The binder, an antibody Fv, covered a largely helical surface of an anti-sigma factor antagonist from Micromonospora, together with a neighbouring loop. This surface presented tryptophan, leucine and alanine side chains alongside several arginines.

Target sequence: MREREERFHVETSVSDDAVCVRAVGVVDIATVAAFRAALWAAPARPELRVDLSGVRVLSAAGVRTLVAARLWVRAQGGELVLVDPPPVVERVLRATGLRRVMPVVAGAAPERLLAAV

Starting Fv: VH: DVQLQESGPSLVKPSQTLSLTCSVTGDVDESDVPSWIRKFPGNRLEYMGYVFSEDLKFYNPSLKSRISITRDTSKNQYYLDLNSVTTEDTATYYCANIAGNYWGQGTLVTVSA VL: DIVLTQSPATLSVTPGNSVSLSCRASQSILSNLHWYQQKSHESPRLLIKYAKTLASGIPSRFSGSGSGTDFTLSINSVETEDFGMYFCQQRYQPPRTFGGGTKLEIK

In silico complex, binder last:
């Protein structure tokens, strides 16, 4: 490759009450299999947090994957929660009606650097 | 509310296939997918398995080659087949949704000659 | 398979008194433990999800606590309809396994 492009990737972290799956990059037909695999592999907890703060694009394939993941998490007795969708993703969630059925929350705000203020 | 009900024969001969149906009725959500659990004499419970989707299945390894779970989503019916049964498969068979908050009444299946 | 050991096997109590039932896992299961009640000739009923969350329609006299390997179901002021079997179930790792049960009976 002549130029390095930001690669799609997923980060997972687990606690007693939640599992957080953070997606970074573009969620489209080329990357959705990795996104789905991470969501399916997430251990069952009362809450599955899907952190979208690093997502630049959420395609129709990504939306369908979130819908399927919600159904599976609910089948296990948990809830799927979306964390920090950026404005472009928030518009997709509203246009598809998912905001009505998937709670959206803010992640923990990074602590401000007091020396910079 | 969701109602689950098991149906099928109460007596099966050894070496035959035990076949049960779980019927799901009421205000069914797409996430209300049944799983199968059995209770042996002596109060031992065993989780048998479920089929949520092609990618999301579970069969207990203790039953792996003998168990099959299939579904007819148009009828909201789920089918358990347990092949090559022995008297040790005598149990009360339940269907319950995967979350475990809805259970059928259970059906006693006796395996004897 | 993850083994769940419930104790005591039988617990006799006078209605109005409080009890605690124990479930111990053979390895850490974090908080992935459910509690069920099963009365004679009835199906199991979900009481507690994820160690401590009360299931819908369950009276507040039931509560759950613990994480890791040691879990407790508590019943504050036992009522006559509470007598029966109690099972814990882990959902941390397949296969989901159950404890051997605790029978709660009238003293």
């Amino acid at each position: 490759m002549r130029e390095r492009e930001e690669r799609f990737h997923v980060e997972t972290s687990v606690s007693d009450d939640a599992v957080c799956v953070r997606a970074v990059g573009v969620v489209d037909i080329a990357t959705v299999a990795a996104f789905r695999a991470a969501l399916w592999a997430a251990p069952a907890r009362p809450e599955l947090r899907v952190d979208l703060s690093g997502v630049r694009v959420l395609s129709a394939a990504g939306v369908r994957t979130l819908v399927a993941a919600r159904l599976w998490v609910r089948a296990q007795g948990g809830e799927l929660v979306l964390v920090d969708p950026p404005p472009v993703v928030e518009r997709v969630l509203r246009a598809t009606g998912l905001r009505r059925v998937m709670p959206v929350v803010a992640g923990a705000a990074p602590e401000r650097l007091l020396a910079a203020v | 509310d969701v109602q689950l009900q098991e149906s099928g024969p109460s007596l099966v001969k050894p070496s035959q296939t035990l076949s049960l149906t779980c019927s799901v009725t009421g205000d069914v959500d797409e996430s209300d997918v049944p799983s199968w659990i059995r209770k042996f004499p002596g109060n031992r419970l065993e989780y048998m398995g479920y089929v949520f989707s092609e990618d999301l299945k579970f069969y207990n390894p203790s039953l792996k080659s003998r168990i099959s779970i299939t579904r007819d989503t148009s009828k909201n019916q789920y089918y358990l087949d347990l092949n090559s049964v022995t008297t040790e498969d005598t149990a009360t068979y339940y269907c319950a949704n995967i979350a475990g908050n809805y259970w059928g009444q259970g059906t006693l299946v006796t395996v004897s000659a | 398979d993850i083994v769940l050991t419930q104790s005591p096997a039988t617990l006799s109590v006078t209605p109005g008194n409080s009890v605690s039932l124990s479930c111990r896992a053979s390895q850490s299961i974090l908080s992935n433990l459910h509690w069920y009640q099963q009365k004679s000739h009835e199906s199991p009923r979900l009481l507690i999800k994820y160690a401590k969350t009360l299931a819908s329609g369950i009276p507040s006299r039931f509560s759950g606590s613990g994480s890791g390997t040691d879990f407790t179901l508590s019943i504050n002021s036992v009522e006559t309809e509470d007598f029966g079997m109690y099972f814990c179930q882990q959902r941390y790792q397949p296969p989901r396994t159950f404890g051997g049960g605790t029978k709660l009976e009238i003293k």

Numbering is sequential along each chain. Binder residues carry the prefix VH or VL, and residues without a prefix belong to the target. Initially, VH lay against Trp40 and the helix bearing Leu71, Trp72, Arg74 and Ala75, while VL reached Gln76 and the loop residues Arg45 and Pro46. All structures were modelled, so every effect on binding is a prediction rather than a measurement. Each variant was built on, and compared with, the best design so far, termed the baseline.

## Variant 1

VH S31Q, VH A99Y and VL L30R were introduced together. VH Ser31 had rested against Leu71, Arg74 and Ala75, VH Ala99 had shared a backbone hydrogen bond with Ala75, and VL Leu30 had grazed Asp16 and Arg45. The combination was predicted to diminish binding greatly and was discarded. The Fv could not be placed reliably, possibly because the larger VH side chains had no room beside the helix.

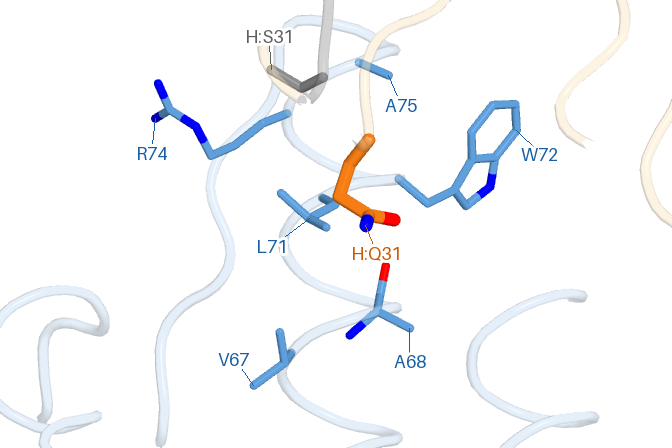
VH S31Q is overlaid on the earlier pose, with the old side chain gray, the new one orange, and target residues including Leu71, Arg74 and Ala75 blue. Here and below, any dashes link polar atoms that lie close in one sampled model; the discussion ignores those that don't recur across predictions.

## Variant 2

VL Y50E replaced a tyrosine that contacted Arg45 and Pro46 and hydrogen-bonded to the Gln76 backbone, while VL P94N altered a position without stable contacts. The modelled interface improved, and this variant became the baseline. VL Glu50 retained the Pro46 contact, VL Asn94 remained unengaged, and VL Asn32 gained a hydrogen bond to Arg45. A negative charge may have suited the surroundings of Arg45, although the mutations were not separated.

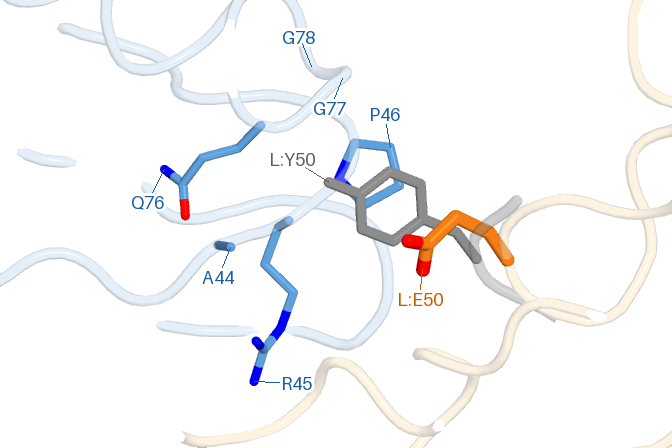
VL Y50E is shown with Ala44, Arg45, Pro46 and Gln76.

## Variant 3

Of the residues changed by VH S53I, VH L56N and VH I98V, the serine had lacked a stable partner, the leucine had touched Trp40 and Trp72, and the isoleucine Ala75 and Gln76. The set was predicted to boost binding and was carried forward.

VH Ile53 reached Ala68, VH Asn56 stayed against the tryptophans, and VH Val98 contacted Trp72 and Ala75. VH Val33 also met Trp72, while VH Glu54 formed a salt bridge with Arg36 and a backbone hydrogen bond to Trp40. These gains apparently outweighed the contacts lost by VH Phe52 with Ala75, VL Glu50 with Pro46 and VL Arg91 with Gln76.

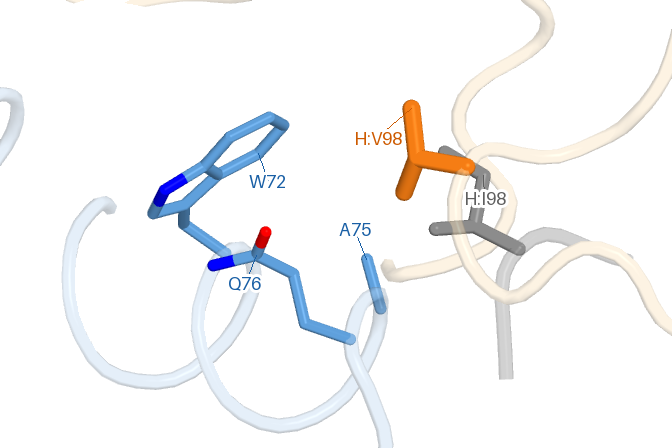
VH I98V is shown with Trp72, Ala75 and Gln76.

## Variant 4

VH N56L restored leucine where asparagine had contacted Trp40 and Trp72, and VL R91T removed an arginine that only brushed Gln76. The modelled interface deteriorated sharply, so the baseline stood. VH Leu56 still touched the tryptophans and VL Thr91 had no stable partner, but VH Ile53 lost Ala68 and VH Glu54 lost its bonds to Arg36 and Trp40. Asparagine may therefore have supported the arrangement of the surrounding CDR-H2 loop.

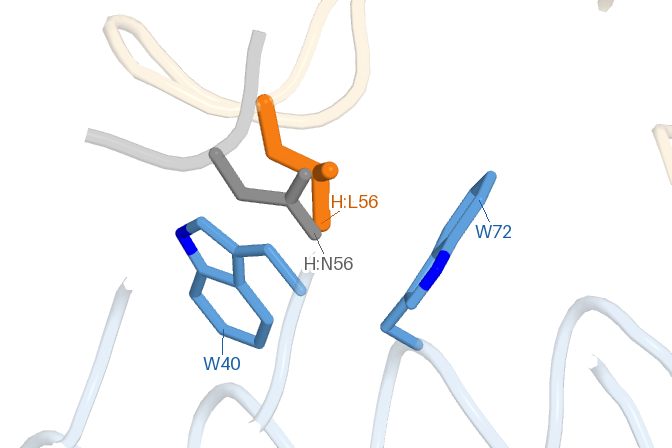
VH N56L is shown beside Trp40 and Trp72.

## Variant 5

VH N101D, at a position with no lasting target contact, was combined with VH N56L beside the tryptophans and VL R91T near Gln76. Predicted binding was again greatly diminished, and nothing was kept. VH Asp101 stayed unengaged. Although VH Asp29 gained a salt bridge with Arg74, the contacts of VH Val33 with Trp72, VH Ile53 with Ala68 and VH Glu54 with Arg36 disappeared, consistent with a disturbed CDR-H2.

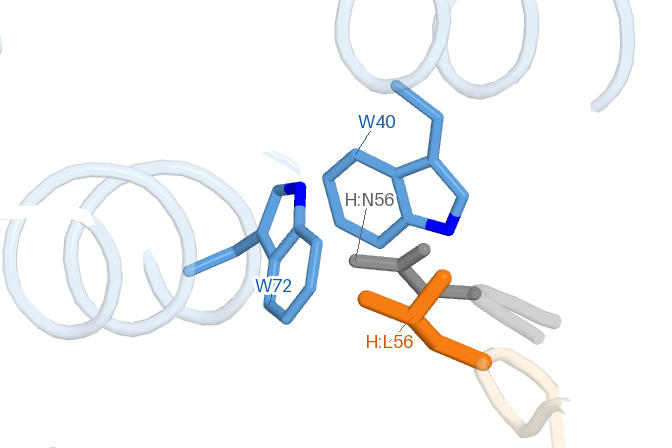
Trp40 and Trp72 are drawn around VH N56L.

## Variant 6

This variant carried VH N56F, VL E50Y and VL T53K. In the baseline, VH Asn56 lay against the tryptophans, VL Glu50 skimmed Ala44, and VL Thr53 had no stable contact. A large deterioration of the modelled interface ruled the set out. VL Tyr50 covered Ala44, Arg45 and Pro46, and VL Lys53 reached Pro46, but VH Phe56 traded Trp72 for Arg36 and VH Glu54 lost its polar bonds. Extra packing by VL seemingly could not offset the changes in VH.

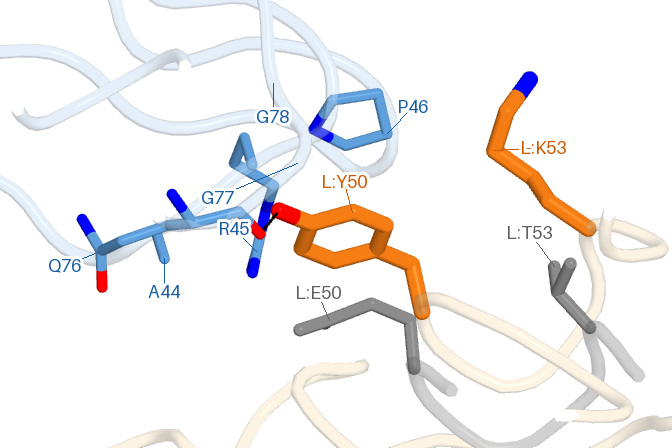
VL E50Y and VL T53K are shown with Ala44, Arg45, Pro46 and Gln76.

## Variant 7

VH I53D and VH D55I exchanged an isoleucine resting on Ala68 with an aspartate salt-bridged to Arg36. The swap was predicted to diminish binding severely and was not adopted. The pose shifted, leaving VH Asp53 without a stable partner and VH Ile55 against Trp40. VH Asn56 gained hydrogen bonds to the tryptophans, but VH Glu54 also parted from Arg36, suggesting that this arginine needed an acidic partner.

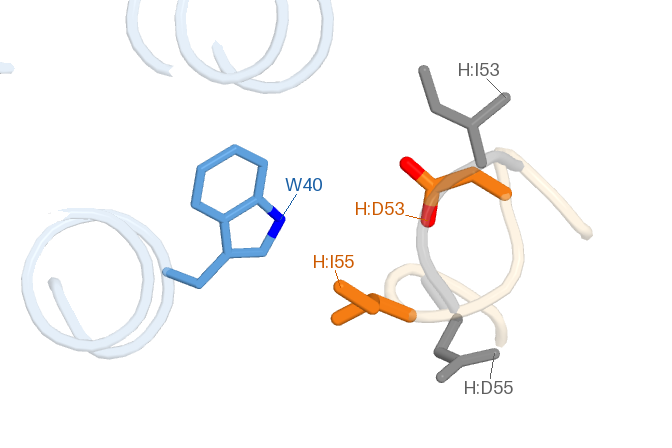
VH I53D and VH D55I are shown near Trp40, with the earlier binder overlaid on the new pose.

## Variant 8

VH N56L, VL E50Y and VL Y92Q replaced residues that had touched, respectively, the tryptophans, Ala44 (faintly) and Pro43. The modelled interface deteriorated markedly, leaving the baseline in place. VH Leu56 kept the tryptophan contacts and VL Tyr50 met Arg45 and Pro46, whereas VL Gln92 left Pro43 and merely grazed Arg45. As in each earlier return to leucine, VH Ile53 lost Ala68 and VH Glu54 lost Arg36, which pointed toward VH position 56.

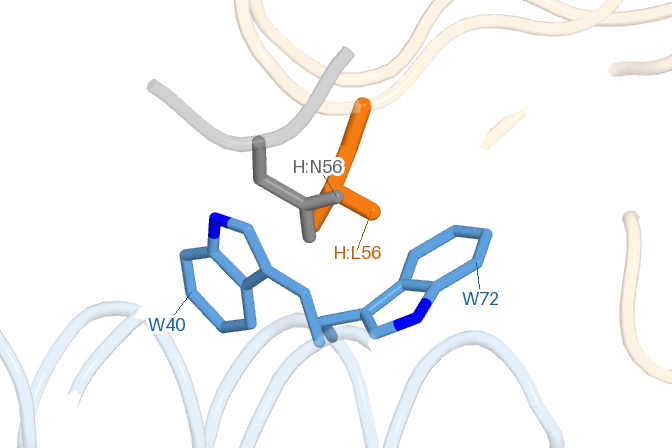
VH N56L appears with Trp40 and Trp72.

## Variant 9

The mutations were VH F52I, VL N32D and VL Y92M. VH Phe52 had lain against Leu71 and Trp72, VL Asn32 had hydrogen-bonded to Arg45 and the Ala44 backbone, and VL Tyr92 had covered Pro43. Together they were predicted to diminish binding strongly and were dropped. VH Ile52 kept the same partners and VL Asp32 paired with Arg45, but VL Met92 disengaged. Despite new salt bridges to Arg70 and Arg74, VH Ser31 and VH Val33 lost helix packing, for which charge pairs may have been a poor substitute.

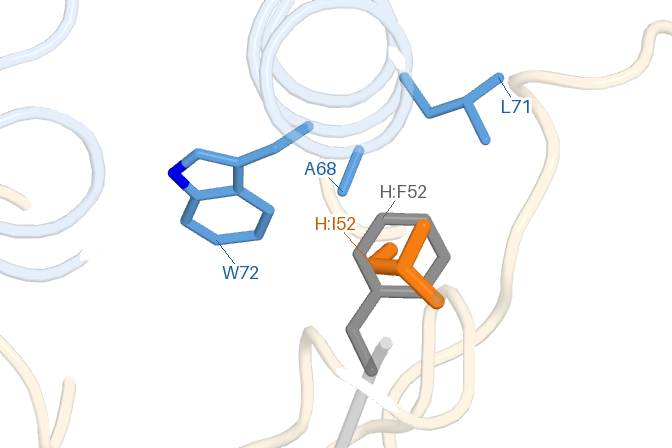
VH F52I is shown with Ala68, Leu71 and Trp72.

## Variant 10

VH Y50L and VH N56I put aliphatic side chains in place of a tyrosine touching Trp72 and an asparagine touching Trp40 and Trp72. The modelled interface deteriorated drastically, and the baseline was retained. No dependable pose emerged, so a preference of the indole rings for aromatic or polar neighbours at these positions remained conjecture.

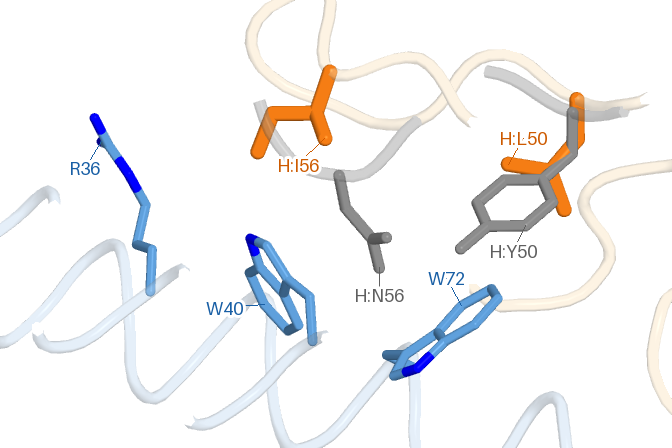
VH Y50L and VH N56I are overlaid on the earlier pose near Arg36, Trp40 and Trp72.

## Variant 11

VH N101D and VL A55E added negative charge at positions lacking stable target contacts. Predicted binding was essentially unchanged, and the pair was not carried forward. Neither new side chain engaged the target, which probably explained the tolerance. Elsewhere, VL Glu50 gained a salt bridge with Arg45, and VH Ser31 exchanged its packing against Leu71 for a hydrogen bond to that residue's backbone.

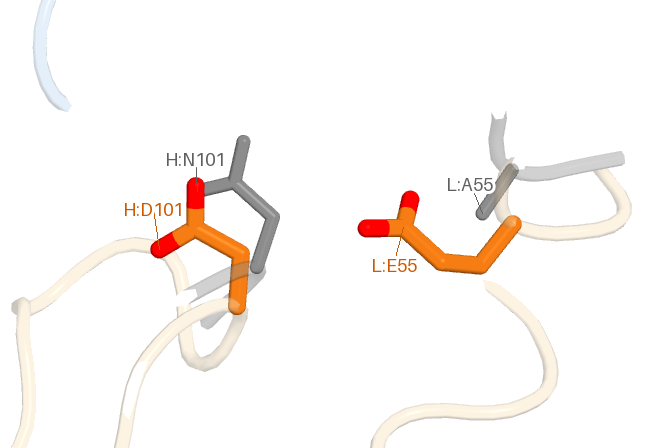
VH N101D and VL A55E are shown with no target residue near enough to draw.

## Variant 12

VH V33L, VH N56Y and VH A99V each enlarged a side chain. The valine had contacted Trp72, the asparagine Trp40 and Trp72, and the alanine, marginally, Ala75. The variant was predicted to diminish binding greatly and was set aside. Its position on the target was too uncertain for contacts to be assigned, although crowding against the helix was a plausible cause.

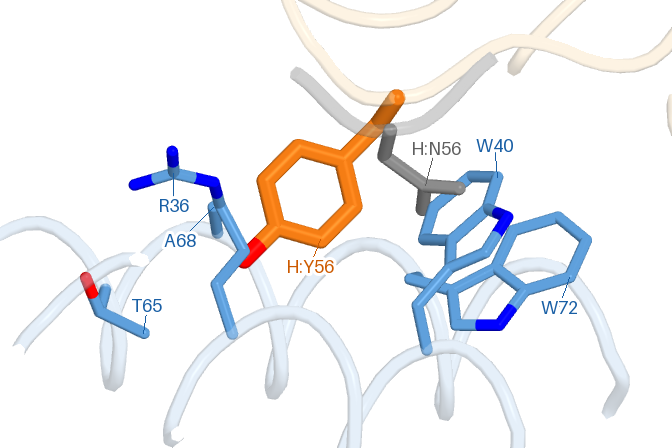
VH N56Y is shown with Arg36, Trp40, Ala68 and Trp72.

## Variant 13

VH E30L replaced a glutamate lying against Leu71, and VL S31L a serine hydrogen-bonded to Arg45. The modelled interface neither improved nor deteriorated appreciably, so the baseline stayed. VH Leu30 made no stable contact and VL Leu31 only brushed Arg45. The original contacts appeared dispensable, perhaps because a new salt bridge from VL Glu50 to Arg45 compensated.

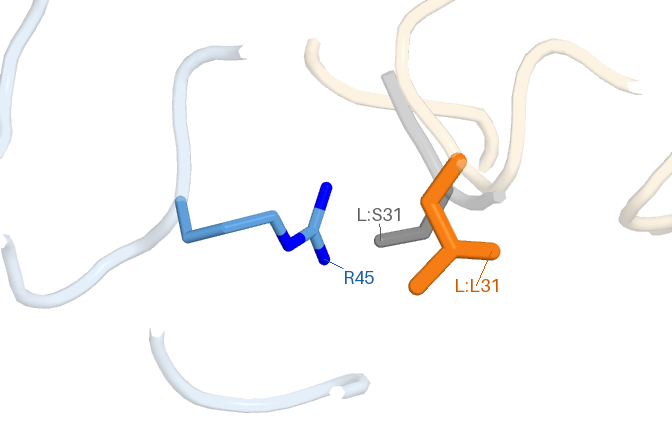
VL S31L is shown beside Arg45.

## Variant 14

VH F52Y added a hydroxyl to the ring contacting Leu71 and Trp72, while VL R96W removed an arginine hydrogen-bonded to Gln76. Predicted binding diminished steeply, and both were rejected. VH Tyr52 hydrogen-bonded to the Ala68 backbone and touched Trp40 and Trp72 but no longer Leu71. VL Trp96 made only glancing contact with Trp72 and Gln76. Either the altered ring packing or the lost bond to Gln76 could have been responsible.

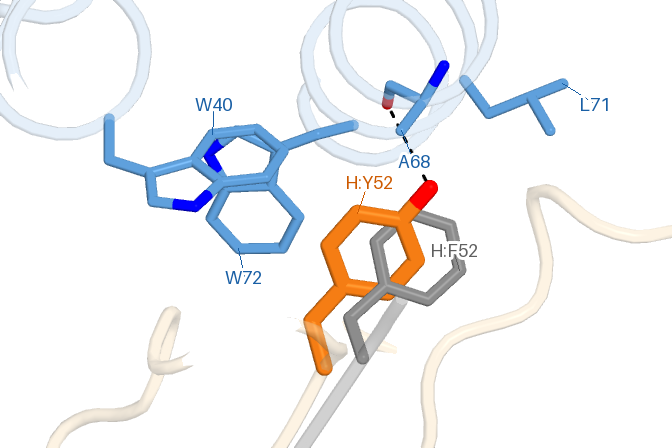
VH F52Y is shown with Trp40, Ala68, Leu71 and Trp72.

## Variant 15

VH D55Y, VH N56I and VH V98F changed the aspartate paired with Arg36, the asparagine against the tryptophans, and the valine against Trp72 and Ala75. The modelled interface deteriorated severely, and the baseline held. No trustworthy pose was obtained. Lost charge pairing and added bulk may both have contributed.

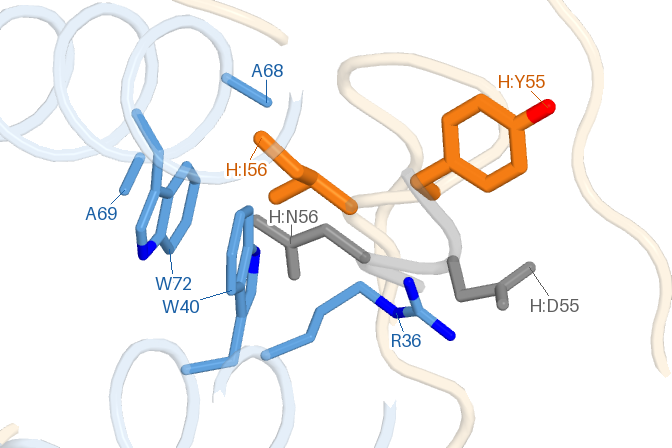
VH D55Y and VH N56I are shown with Arg36, Trp40, Ala68 and Trp72.

## Variant 16

VH V33R and VL S31R placed arginines where valine had touched Trp72 and serine had hydrogen-bonded to Arg45. The pair was predicted to diminish binding and was not kept. VL Arg31 found a salt bridge with Asp17, but VH Arg33 had no stable partner and VH Ser31 lost Arg74 and Ala75. A long, charged side chain probably fitted poorly where valine had met the indole ring.

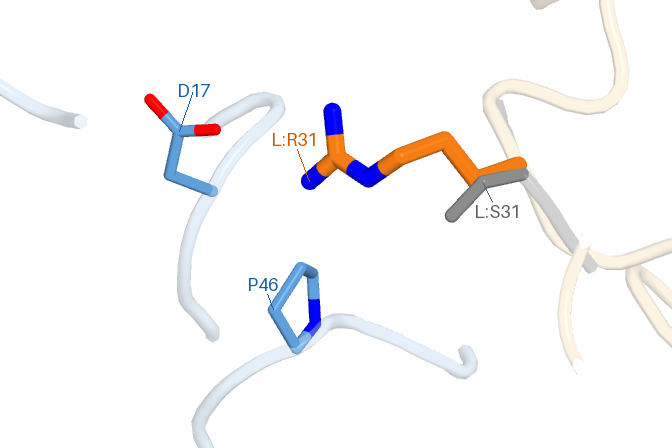
VL S31R is shown with Asp17 and Pro46, with the earlier binder overlaid on the new pose.

## Variant 17

VH D32F and VL A55E, both at positions without stable contacts, accompanied VL R91Y, whose arginine had grazed Gln76. The modelled interface improved, making this the new baseline. VL Tyr91 settled against Ala44, while VH Phe32 and VL Glu55 remained unengaged. VH Phe52 gained Ala68, VH Ile53 moved from Ala68 to Trp40, and VH Ser31 gave up packing against Leu71 and Ala75 for a hydrogen bond to the Leu71 backbone. Because VL A55E had been part of a neutral variant, the new tyrosine contact or an indirect effect of VH Phe32 seemed the likelier explanation.

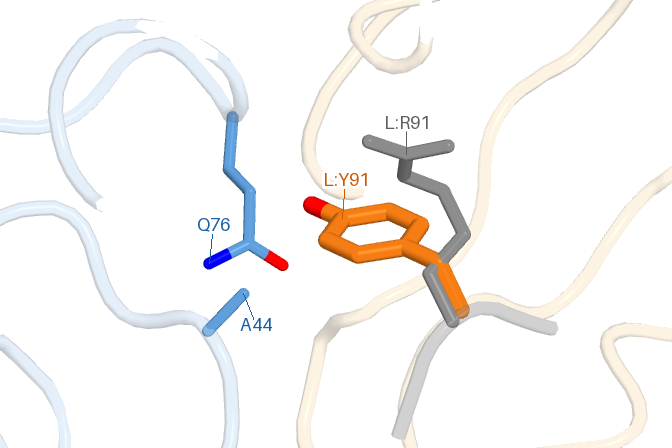
VL R91Y is shown with Ala44 and Gln76.

## Resulting design

Variant 17 was the best design overall and was predicted to bind far better than the starting Fv. It carried D32F, S53I, L56N and I98V in VH, and Y50E, A55E, R91Y and P94N in VL, and its interface was modelled with confidence.

Final Fv: VH: DVQLQESGPSLVKPSQTLSLTCSVTGDVDESFVPSWIRKFPGNRLEYMGYVFIEDNKFYNPSLKSRISITRDTSKNQYYLDLNSVTTEDTATYYCANVAGNYWGQGTLVTVSA VL: DIVLTQSPATLSVTPGNSVSLSCRASQSILSNLHWYQQKSHESPRLLIKEAKTLESGIPSRFSGSGSGTDFTLSINSVETEDFGMYFCQQYYQNPRTFGGGTKLEIK

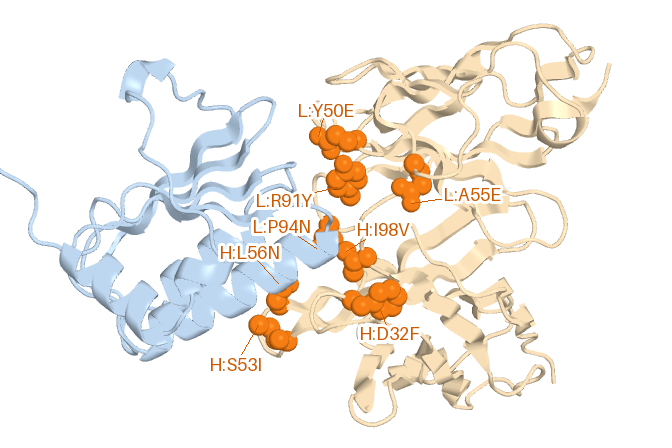
The final complex is shown with the target pale blue, the binder pale orange, and side chains that differ from the start as orange spheres.

## What the predictions favored

On the helix spanning Ala68 to Gln76, the predictions favored aromatic rings at VH Tyr50 and VH Phe52, with compact side chains at VH Ser31, VH Val33, VH Val98 and VH Ala99. The rings and valines gathered around Trp72, while the serine and alanine hydrogen-bonded to the helix backbone.

Near Arg36 and Trp40, they favored hydrophobic VH Ile53, acidic VH Asp55 and small, polar VH Asn56. VH Asp55 held the salt bridge to Arg36 in the final model, where VH Glu54 no longer figured among the contacts. Every variant that replaced VH Asn56 with an aliphatic or aromatic residue fared far worse, although each carried other mutations.

Along the loop from Pro43 to Pro46, the favored arrangement combined packing by VL Tyr91 and VL Tyr92 with polar and acidic partners for Arg45 in VL Asn32 and VL Glu50. VL Arg96 supplied a hydrogen bond to nearby Gln76.

Since no mutation was made alone, these preferences remained inferences. The predictions weighed against enlarging the compact helix-facing residues, replacing VH Asn56 with a hydrophobic side chain, leaving Arg36 without an acidic partner, and sacrificing helix packing for salt bridges elsewhere.